# Mutating a nanobody against bacterial glutaredoxin

The target is a bacterial glutaredoxin: MENLILYYKPTCPYCKKVQRFMGKNGIDIEMRNIDENESIKNELIEKGGKNQVPCLLIEGKAMYESSDIIDYLKENLVK

The starting binder is a nanobody, numbered sequentially along its chain: QLQLQESGPGLVKPSETLSLTCTVSGGSINIRNALWGWIRQPPGKGLEWIGHIDSSGRTDYEPSLENRVTISVDTSKNQFSLKLSSVTAADTAVYYCARFEKGSGSEHRGQGTLVTVSS

The predicted pose of the binder on its target:
Amino acid sequence: MENLILYYKPTCPYCKKVQRFMGKNGIDIEMRNIDENESIKNELIEKGGKNQVPCLLIEGKAMYESSDIIDYLKENLVK
Amino acid sequence: QLQLQESGPGLVKPSETLSLTCTVSGGSINIRNALWGWIRQPPGKGLEWIGHIDSSGRTDYEPSLENRVTISVDTSKNQFSLKLSSVTAADTAVYYCARFEKGSGSEHRGQGTLVTVSS
């Protein structure tokens, strides 16, 4: 199982879309709120190259766009 | 030049309904793939997403609020609205209307309006 981290912010409806998909399908992965502190936001920028959420970090590689993230989770974590 | 402006009462009594309107100028509210909605910031706390409505009239609300919140759109006035029923002091906040940007997680917000719930 690859190491997965989802970067998000509380006001982002596209982030909520991913979180609801995860909840509906029992997916529980590490979550990092970029509004919690500057170091989390800087981590996202450093690893992903841009200050954009939602971002799924897959073994250190960033995937953006909520629809792509949901497709990845569906194909790889939902049986 | 898209501009969003909140309007409505700044003071609401407990148990009553908080009602706000967002007037959109510099662009049409009836845009495909746009999400129009509301966020708020209680005193001393972070921003909270309340909910949004899309161009087809589909709504999505924060689960803890969904039984008390209604968001609607009036395309003839280029406006959308928030109704939050049965308010308590916990609903005191600065309320922002917003257009949520597809894909980026950012938003274009109005200036915000303070709504105080008080006797």
């Amino acid at each position: 199982m690859e190491n997965l981290i989802l970067y998000y912010k509380p006001t982002c409806p596209y982030c909520k879309k991913v979180q609801r998909f995860m909840g509906k399908n029992g997916i529980d992965i590490e979550m990092r709120n970029i509004d919690e502190n500057e170091s989390i936001k800087n981590e996202l920028i450093e690893k992903g190259g841009k200050n954009q959420v939602p971002c799924l970090l897959i073994e250190g590689k960033a995937m953006y766009e909520s629809s792509d993230i949901i497709d990845y989770l569906k194909e790889n974590l939902v049986k | 030049q898209l501009q969003l402006q909140e309007s409505g009462p700044g003071l609401v009594k407990p148990s009553e309904t908080l009602s706000l309107t967002c007037t959109v100028s510099g662009g049409s509210i009836n845009i495909r793939n746009a999400l129009w909605g509301w966020i708020r910031q209680p005193p001393g706390k972070g921003l909270e997403w309340i909910g949004h409505i899309d161009s087809s009239g589909r709504t999505d609300y924060e689960p803890s609020l969904e039984n008390r919140v209604t968001i609607s759109v009036d395309t003839s006035k280029n406006q959308f609205s928030l109704k939050l029923s049965s308010v308590t002091a916990a609903d005191t906040a600065v309320y922002y209307c917003a257009r949520f940007e597809k894909g980026s997680g950012s938003e274009h917000r109005g200036q915000g309006t303070l709504v105080t719930v008080s006797s």

All structures and binding outcomes here are computed predictions, and none comes from an experiment.

1. Is predicted binding lower or higher after the binder mutations N33→G/F100→D? Lower. The variant removes a side chain in CDR1 and swaps an aromatic ring for an acid in CDR3. Neither it nor the starting design settles into a reliable pose, so contacts cannot explain the drop. The starting design remains the template, the best design so far and the base for the next variant.

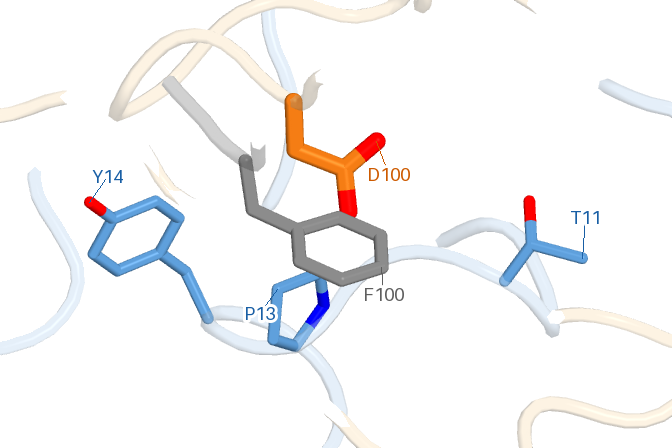
F100→D near target T11, P13 and Y14, with the old side chain gray, the new one orange and target residues blue. Dashes in these pictures mark polar contacts in a single prediction; the description keeps to bonds found in a majority of the models.

2. Does L35→I/E101→W leave binding unchanged? No, predicted binding goes down. The mutations reshape a hydrophobic side chain in CDR1 and replace a CDR3 acid with a large ring. The binder's placement is still uncertain, leaving the cause unclear, and neither mutation is kept.

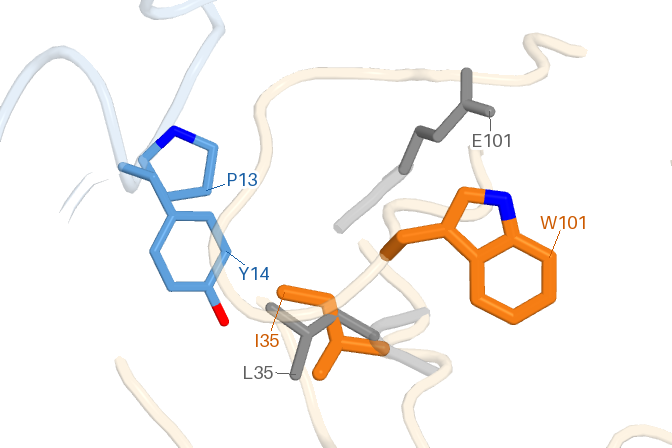
L35→I/E101→W near target P13 and Y14, with the old binder overlaid on the new pose.

3. How does binding shift, if at all, with K102→E/G105→V? In the prediction, it doesn't shift appreciably. Reversing one charge in CDR3 and replacing a flexible glycine with valine yields no dependable pose from which to read contacts. The template stays as it is.

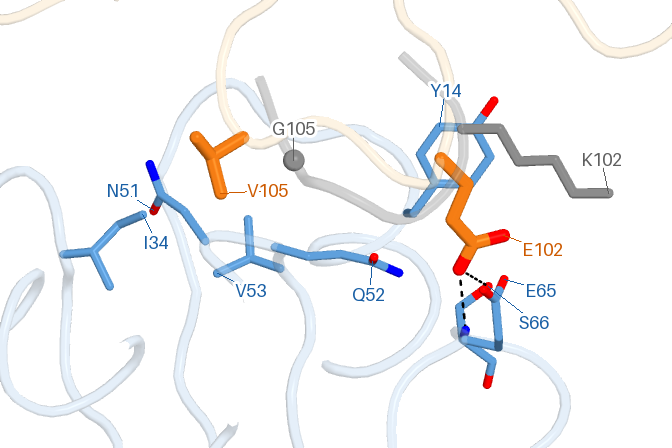
K102→E/G105→V near target Y14, N51, Q52, E65 and S66, with the old binder overlaid on the new pose.

4. Is modelled binding lower or higher after S104→E/G105→D? Higher. The binder now has a well-defined pose, with CDR3 against a target loop. Its E104 rests against target K50 and N51 and hydrogen-bonds to the N51 backbone, while its D105 also hydrogen-bonds to N51. Acids plausibly suit this polar, lysine-bearing loop, though the variant cannot separate their contributions. Both enter the template.

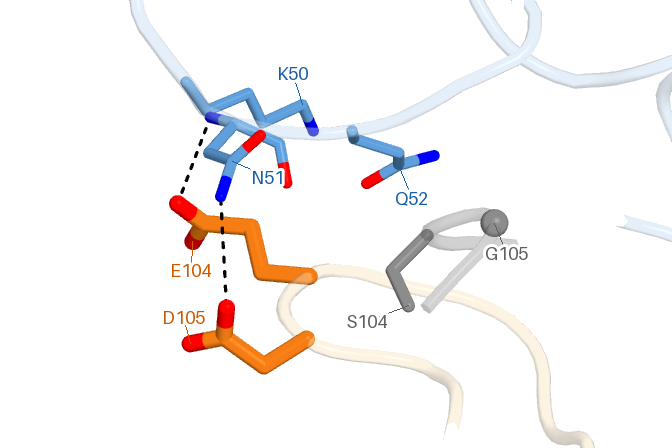
S104→E/G105→D near target K50, N51 and Q52, with the old binder overlaid on the new pose.

5. Does K102→E/G103→T leave binding unchanged? No, computed binding goes up. In CDR3, K102 lay against target Y14. E102 keeps that contact, reaches target P54, E65 and S66, and hydrogen-bonds to the backbone and side chain of S66. Those bonds may outweigh repulsion from nearby E65. Binder T103 only grazes the target, as the glycine did, but could stiffen the loop. Elsewhere the binder's backbone gains hydrogen bonds to target Y14, N51 and Q52, while contacts with target T11 and the bond from E104 to N51 are lost. Both mutations are kept.

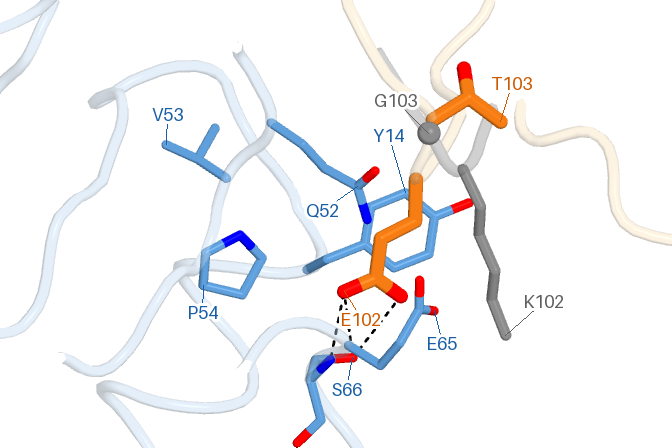
K102→E/G103→T near target Y14, Q52, P54, E65 and S66.

6. How does binding shift, if at all, with N33→D/D105→G? It is predicted to shift downward. In CDR1, position 33 loses its faint contact with target Y14. In CDR3, glycine keeps the backbone-to-backbone hydrogen bond with target N51 but cannot replace the one made by the aspartate side chain. Binder E104 also loses its bond to target Q52. A looser grip on this loop is a likely cause, although D33 may contribute. The template stands.

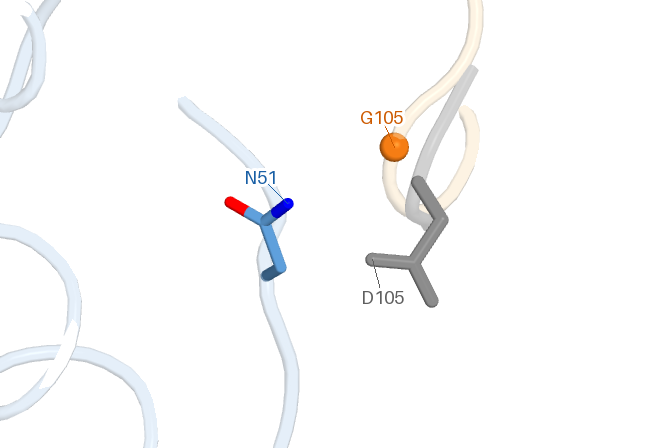
D105→G beside target N51.

7. Is predicted binding lower or higher after F100→T/D105→S? Much lower. In the template, F100 lies against target P13 and its backbone hydrogen-bonds to target Y14, while D105 holds target N51. With both CDR3 side chains shortened, no reliable pose remains. Threonine probably cannot cover the proline as a ring does, but either mutation could be responsible, and both are dropped.

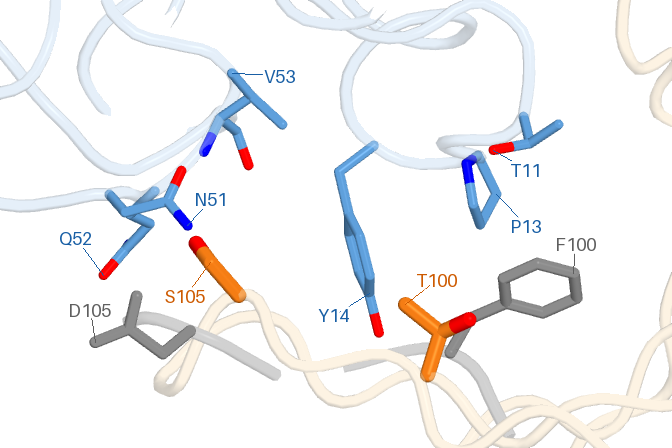
F100→T/D105→S overlaid on the template's pose, near target P13, Y14 and N51.

8. Does L35→I/S106→A leave binding unchanged? No, modelled binding goes down. Leucine in CDR1 touches target P13 and Y14, whereas isoleucine reaches only Y14. Position 106 in CDR3 just brushes target K9 either way. Isoleucine branches closer to the backbone, so the lost contact suggests that shape matters here as well as hydrophobicity. Neither mutation is kept.

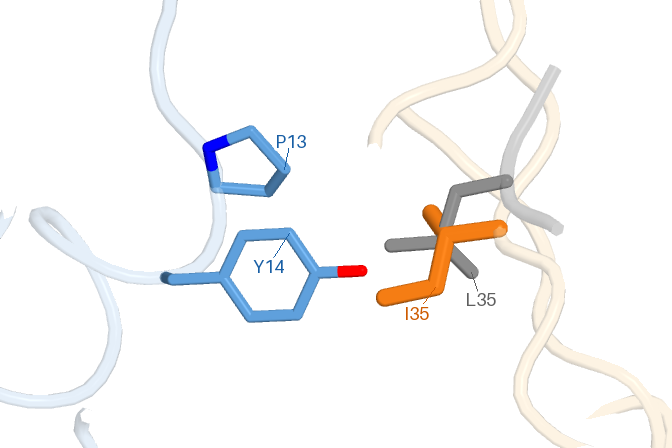
L35→I beside target P13 and Y14.

9. How does binding shift, if at all, with E104→D? It shifts downward in the prediction. The template's glutamate lies along target K50, with a backbone hydrogen bond to target Q52. Aspartate instead bonds to target N51, and neighbouring binder D105 loses its own bonds to that residue. The charge is the same, so the glutamate's extra length appears to matter. E104 stays.

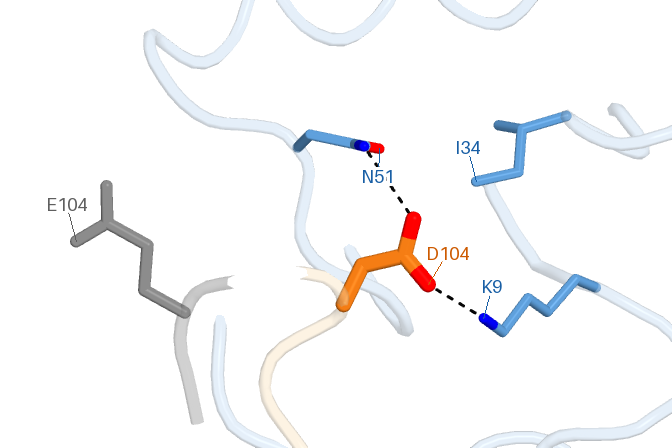
E104→D with target K9, I34 and N51, the old binder overlaid on the new pose.

10. Is computed binding lower or higher after L35→R/E102→V? Much lower, and the pose becomes uncertain. Arginine brings a charge to where leucine met the rings of target P13 and Y14, and valine has no side-chain group to hydrogen-bond with target S66. Either could plausibly disrupt the interface. The template is unchanged.

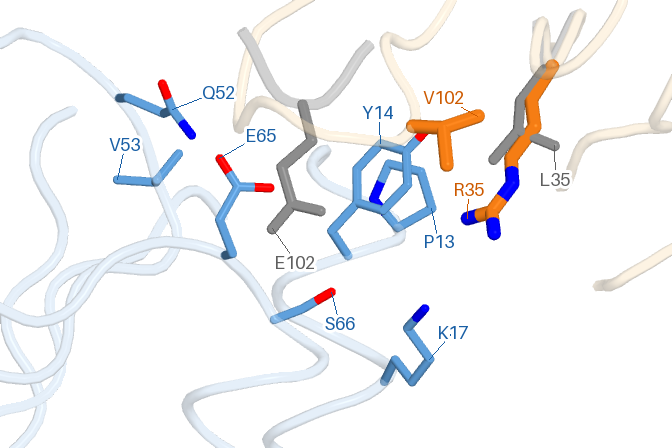
L35→R/E102→V overlaid on the template's pose, near target P13, Y14, E65 and S66.

11. Does F100→W/E104→I leave binding unchanged? No, predicted binding goes down sharply. Binder W100 still covers target P13 and hydrogen-bonds to the target's T11 backbone, but the bond to Y14 is gone. I104 makes no lasting contact where glutamate engaged target K50 and Q52, and binder D105 loses its backbone bond to target N51. A hydrophobic residue may be ill suited to that polar loop, though this pair alone cannot assign blame. The variant is dropped.

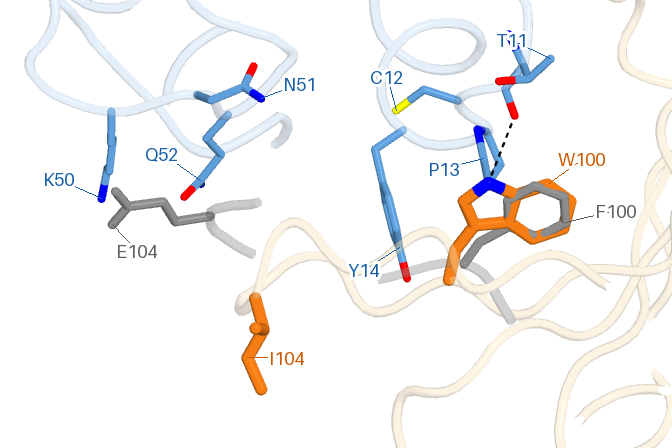
F100→W/E104→I near target T11, P13, Y14, K50, N51 and Q52.

12. How does binding shift, if at all, with L35→M/T103→H? Modelled binding shifts downward. Methionine meets target P13 and Y14 just as leucine does, and histidine, like threonine, only skims the target near Q52. Binder F100 loses its backbone hydrogen bond to Y14, but the contacts otherwise explain little. The template keeps L35 and T103.

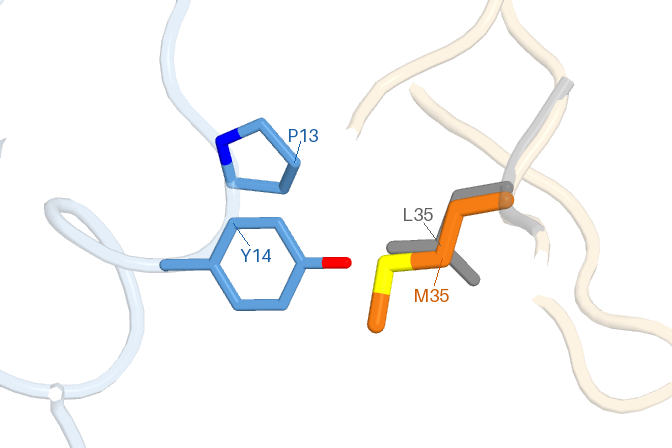
L35→M beside target P13 and Y14.

13. Is predicted binding lower or higher after F100→W alone? Higher. The larger ring spans target Y14 as well as P13, and the backbone bond to Y14 survives. Tryptophan also has a ring NH that phenylalanine lacks, which likely explains its hydrogen bond to the target's T11 backbone. Binder E102, E104 and E107 gain hydrogen bonds to target Y14, N51 and T11, respectively. W100 joins the template. Variant 11 differs from this design only by E104→I, which points to that mutation as the source of its large loss.

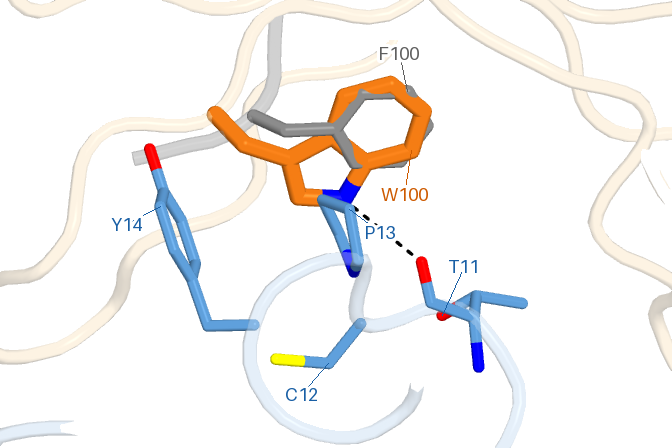
F100→W beside target T11, C12, P13 and Y14.

14. Does E102→D/T103→M leave binding unchanged? No, computed binding falls a long way. Binder D102 still hydrogen-bonds to the side chain of target S66, but loses the bond to its backbone and the close fit against E65 and S66. It also remains near the negative charge of E65, so the shorter acid may bear the repulsion with less in return. M103 makes only glancing contact but may share the blame, as the binder also loses bonds from W100 to target Y14 and from E104 to target N51. Both mutations are dropped.

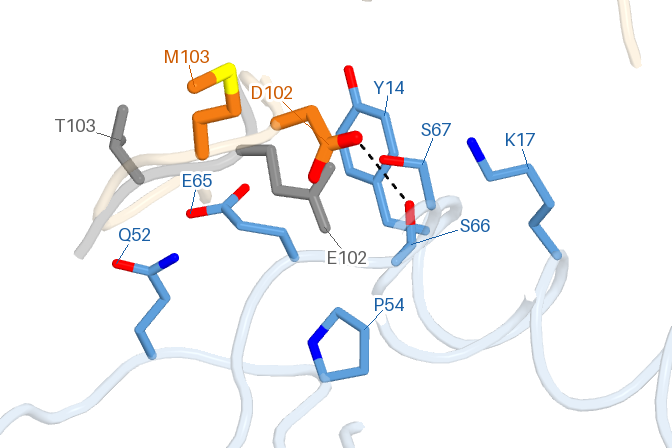
E102→D/T103→M near target Y14, Q52, E65 and S66.

15. How does binding shift, if at all, with D60→M/E101→K? It is predicted to shift strongly upward. In CDR2, D60 formed a salt bridge with target R20. Methionine gives that up and lies against K16, K17 and R20 on the target helix, probably using the long hydrocarbon stems of those side chains. Position 101 in CDR3 only brushes target Y14 before and after, although its charge reversal could act at a distance, so neither mutation earns sole credit. The gain comes despite some lost CDR3 contacts with target Y14, N51 and Q52. Both mutations are carried forward.

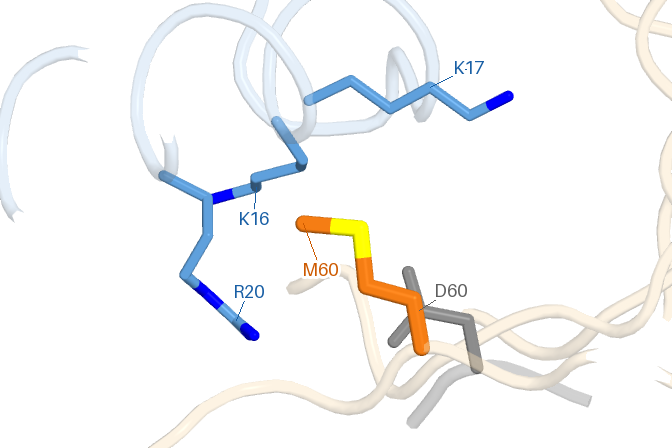
D60→M beside target K16, K17 and R20.

16. Is modelled binding lower or higher after W100→R/E104→R? Much lower, with no trustworthy pose left. In the template, W100 covers target P13 and bonds to T11 and Y14, while E104 lies against target K50 and N51. Arginine is probably a poor substitute for the ring at 100, and at 104 it may be repelled by K50. The template stays.

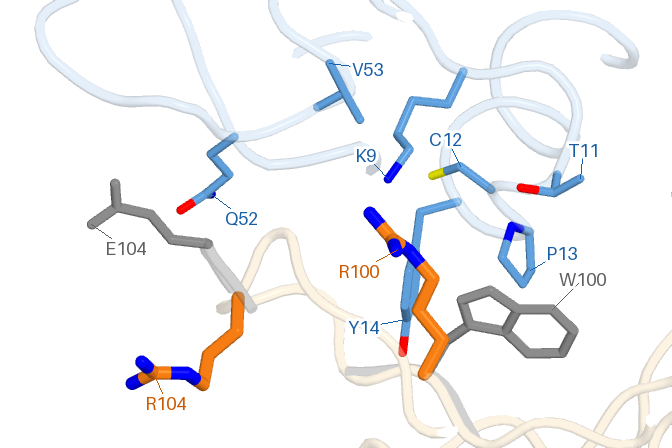
W100→R/E104→R overlaid on the template's pose, near target T11, P13, Y14 and Q52.

The best design is variant 15, which carries D60→M/F100→W/E101→K/K102→E/G103→T/S104→E/G105→D and is predicted to bind far better than the start, with a confidently modelled interface.

Its sequence is: QLQLQESGPGLVKPSETLSLTCTVSGGSINIRNALWGWIRQPPGKGLEWIGHIDSSGRTMYEPSLENRVTISVDTSKNQFSLKLSSVTAADTAVYYCARWKETEDSEHRGQGTLVTVSS

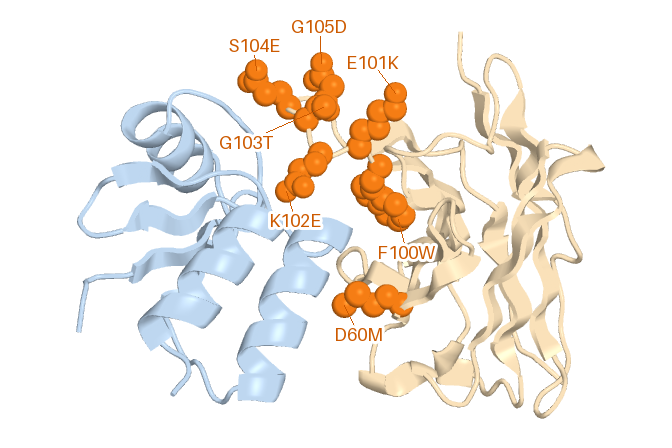
The whole final complex, with the target pale blue, the binder pale orange and side chains that differ from the start as orange spheres.

The predictions favor a binder whose CDR3 engages several neighbouring patches of this target. Over target T11, P13 and Y14, they favor an aromatic residue at binder position 100, preferably tryptophan, supported by leucine at 35. At target S66 they favor glutamate at 102, apparently for its reach. Along the target's K50 to Q52 loop they favor glutamate at 104 and aspartate at 105. The preferences at 100 and 104 are the clearest, because single mutations test them.

Against the target helix bearing K16, K17 and R20, the predictions favor methionine at 60, tested only together with lysine at 101. Unmutated binder residues complete the interface: I39, L47, W49 and E107 meet target T11, H52 rests on P13, the Y61 backbone bonds to R20, and E62 forms a salt bridge with K16.

The predictions argue against shortening E104 or replacing it with a hydrophobic residue like isoleucine. With less certainty, since the mutations came in pairs, they also disfavor shortening E102, removing the ring at 100 or the acid at 105, replacing L35, and putting arginine at 35, 100 or 104.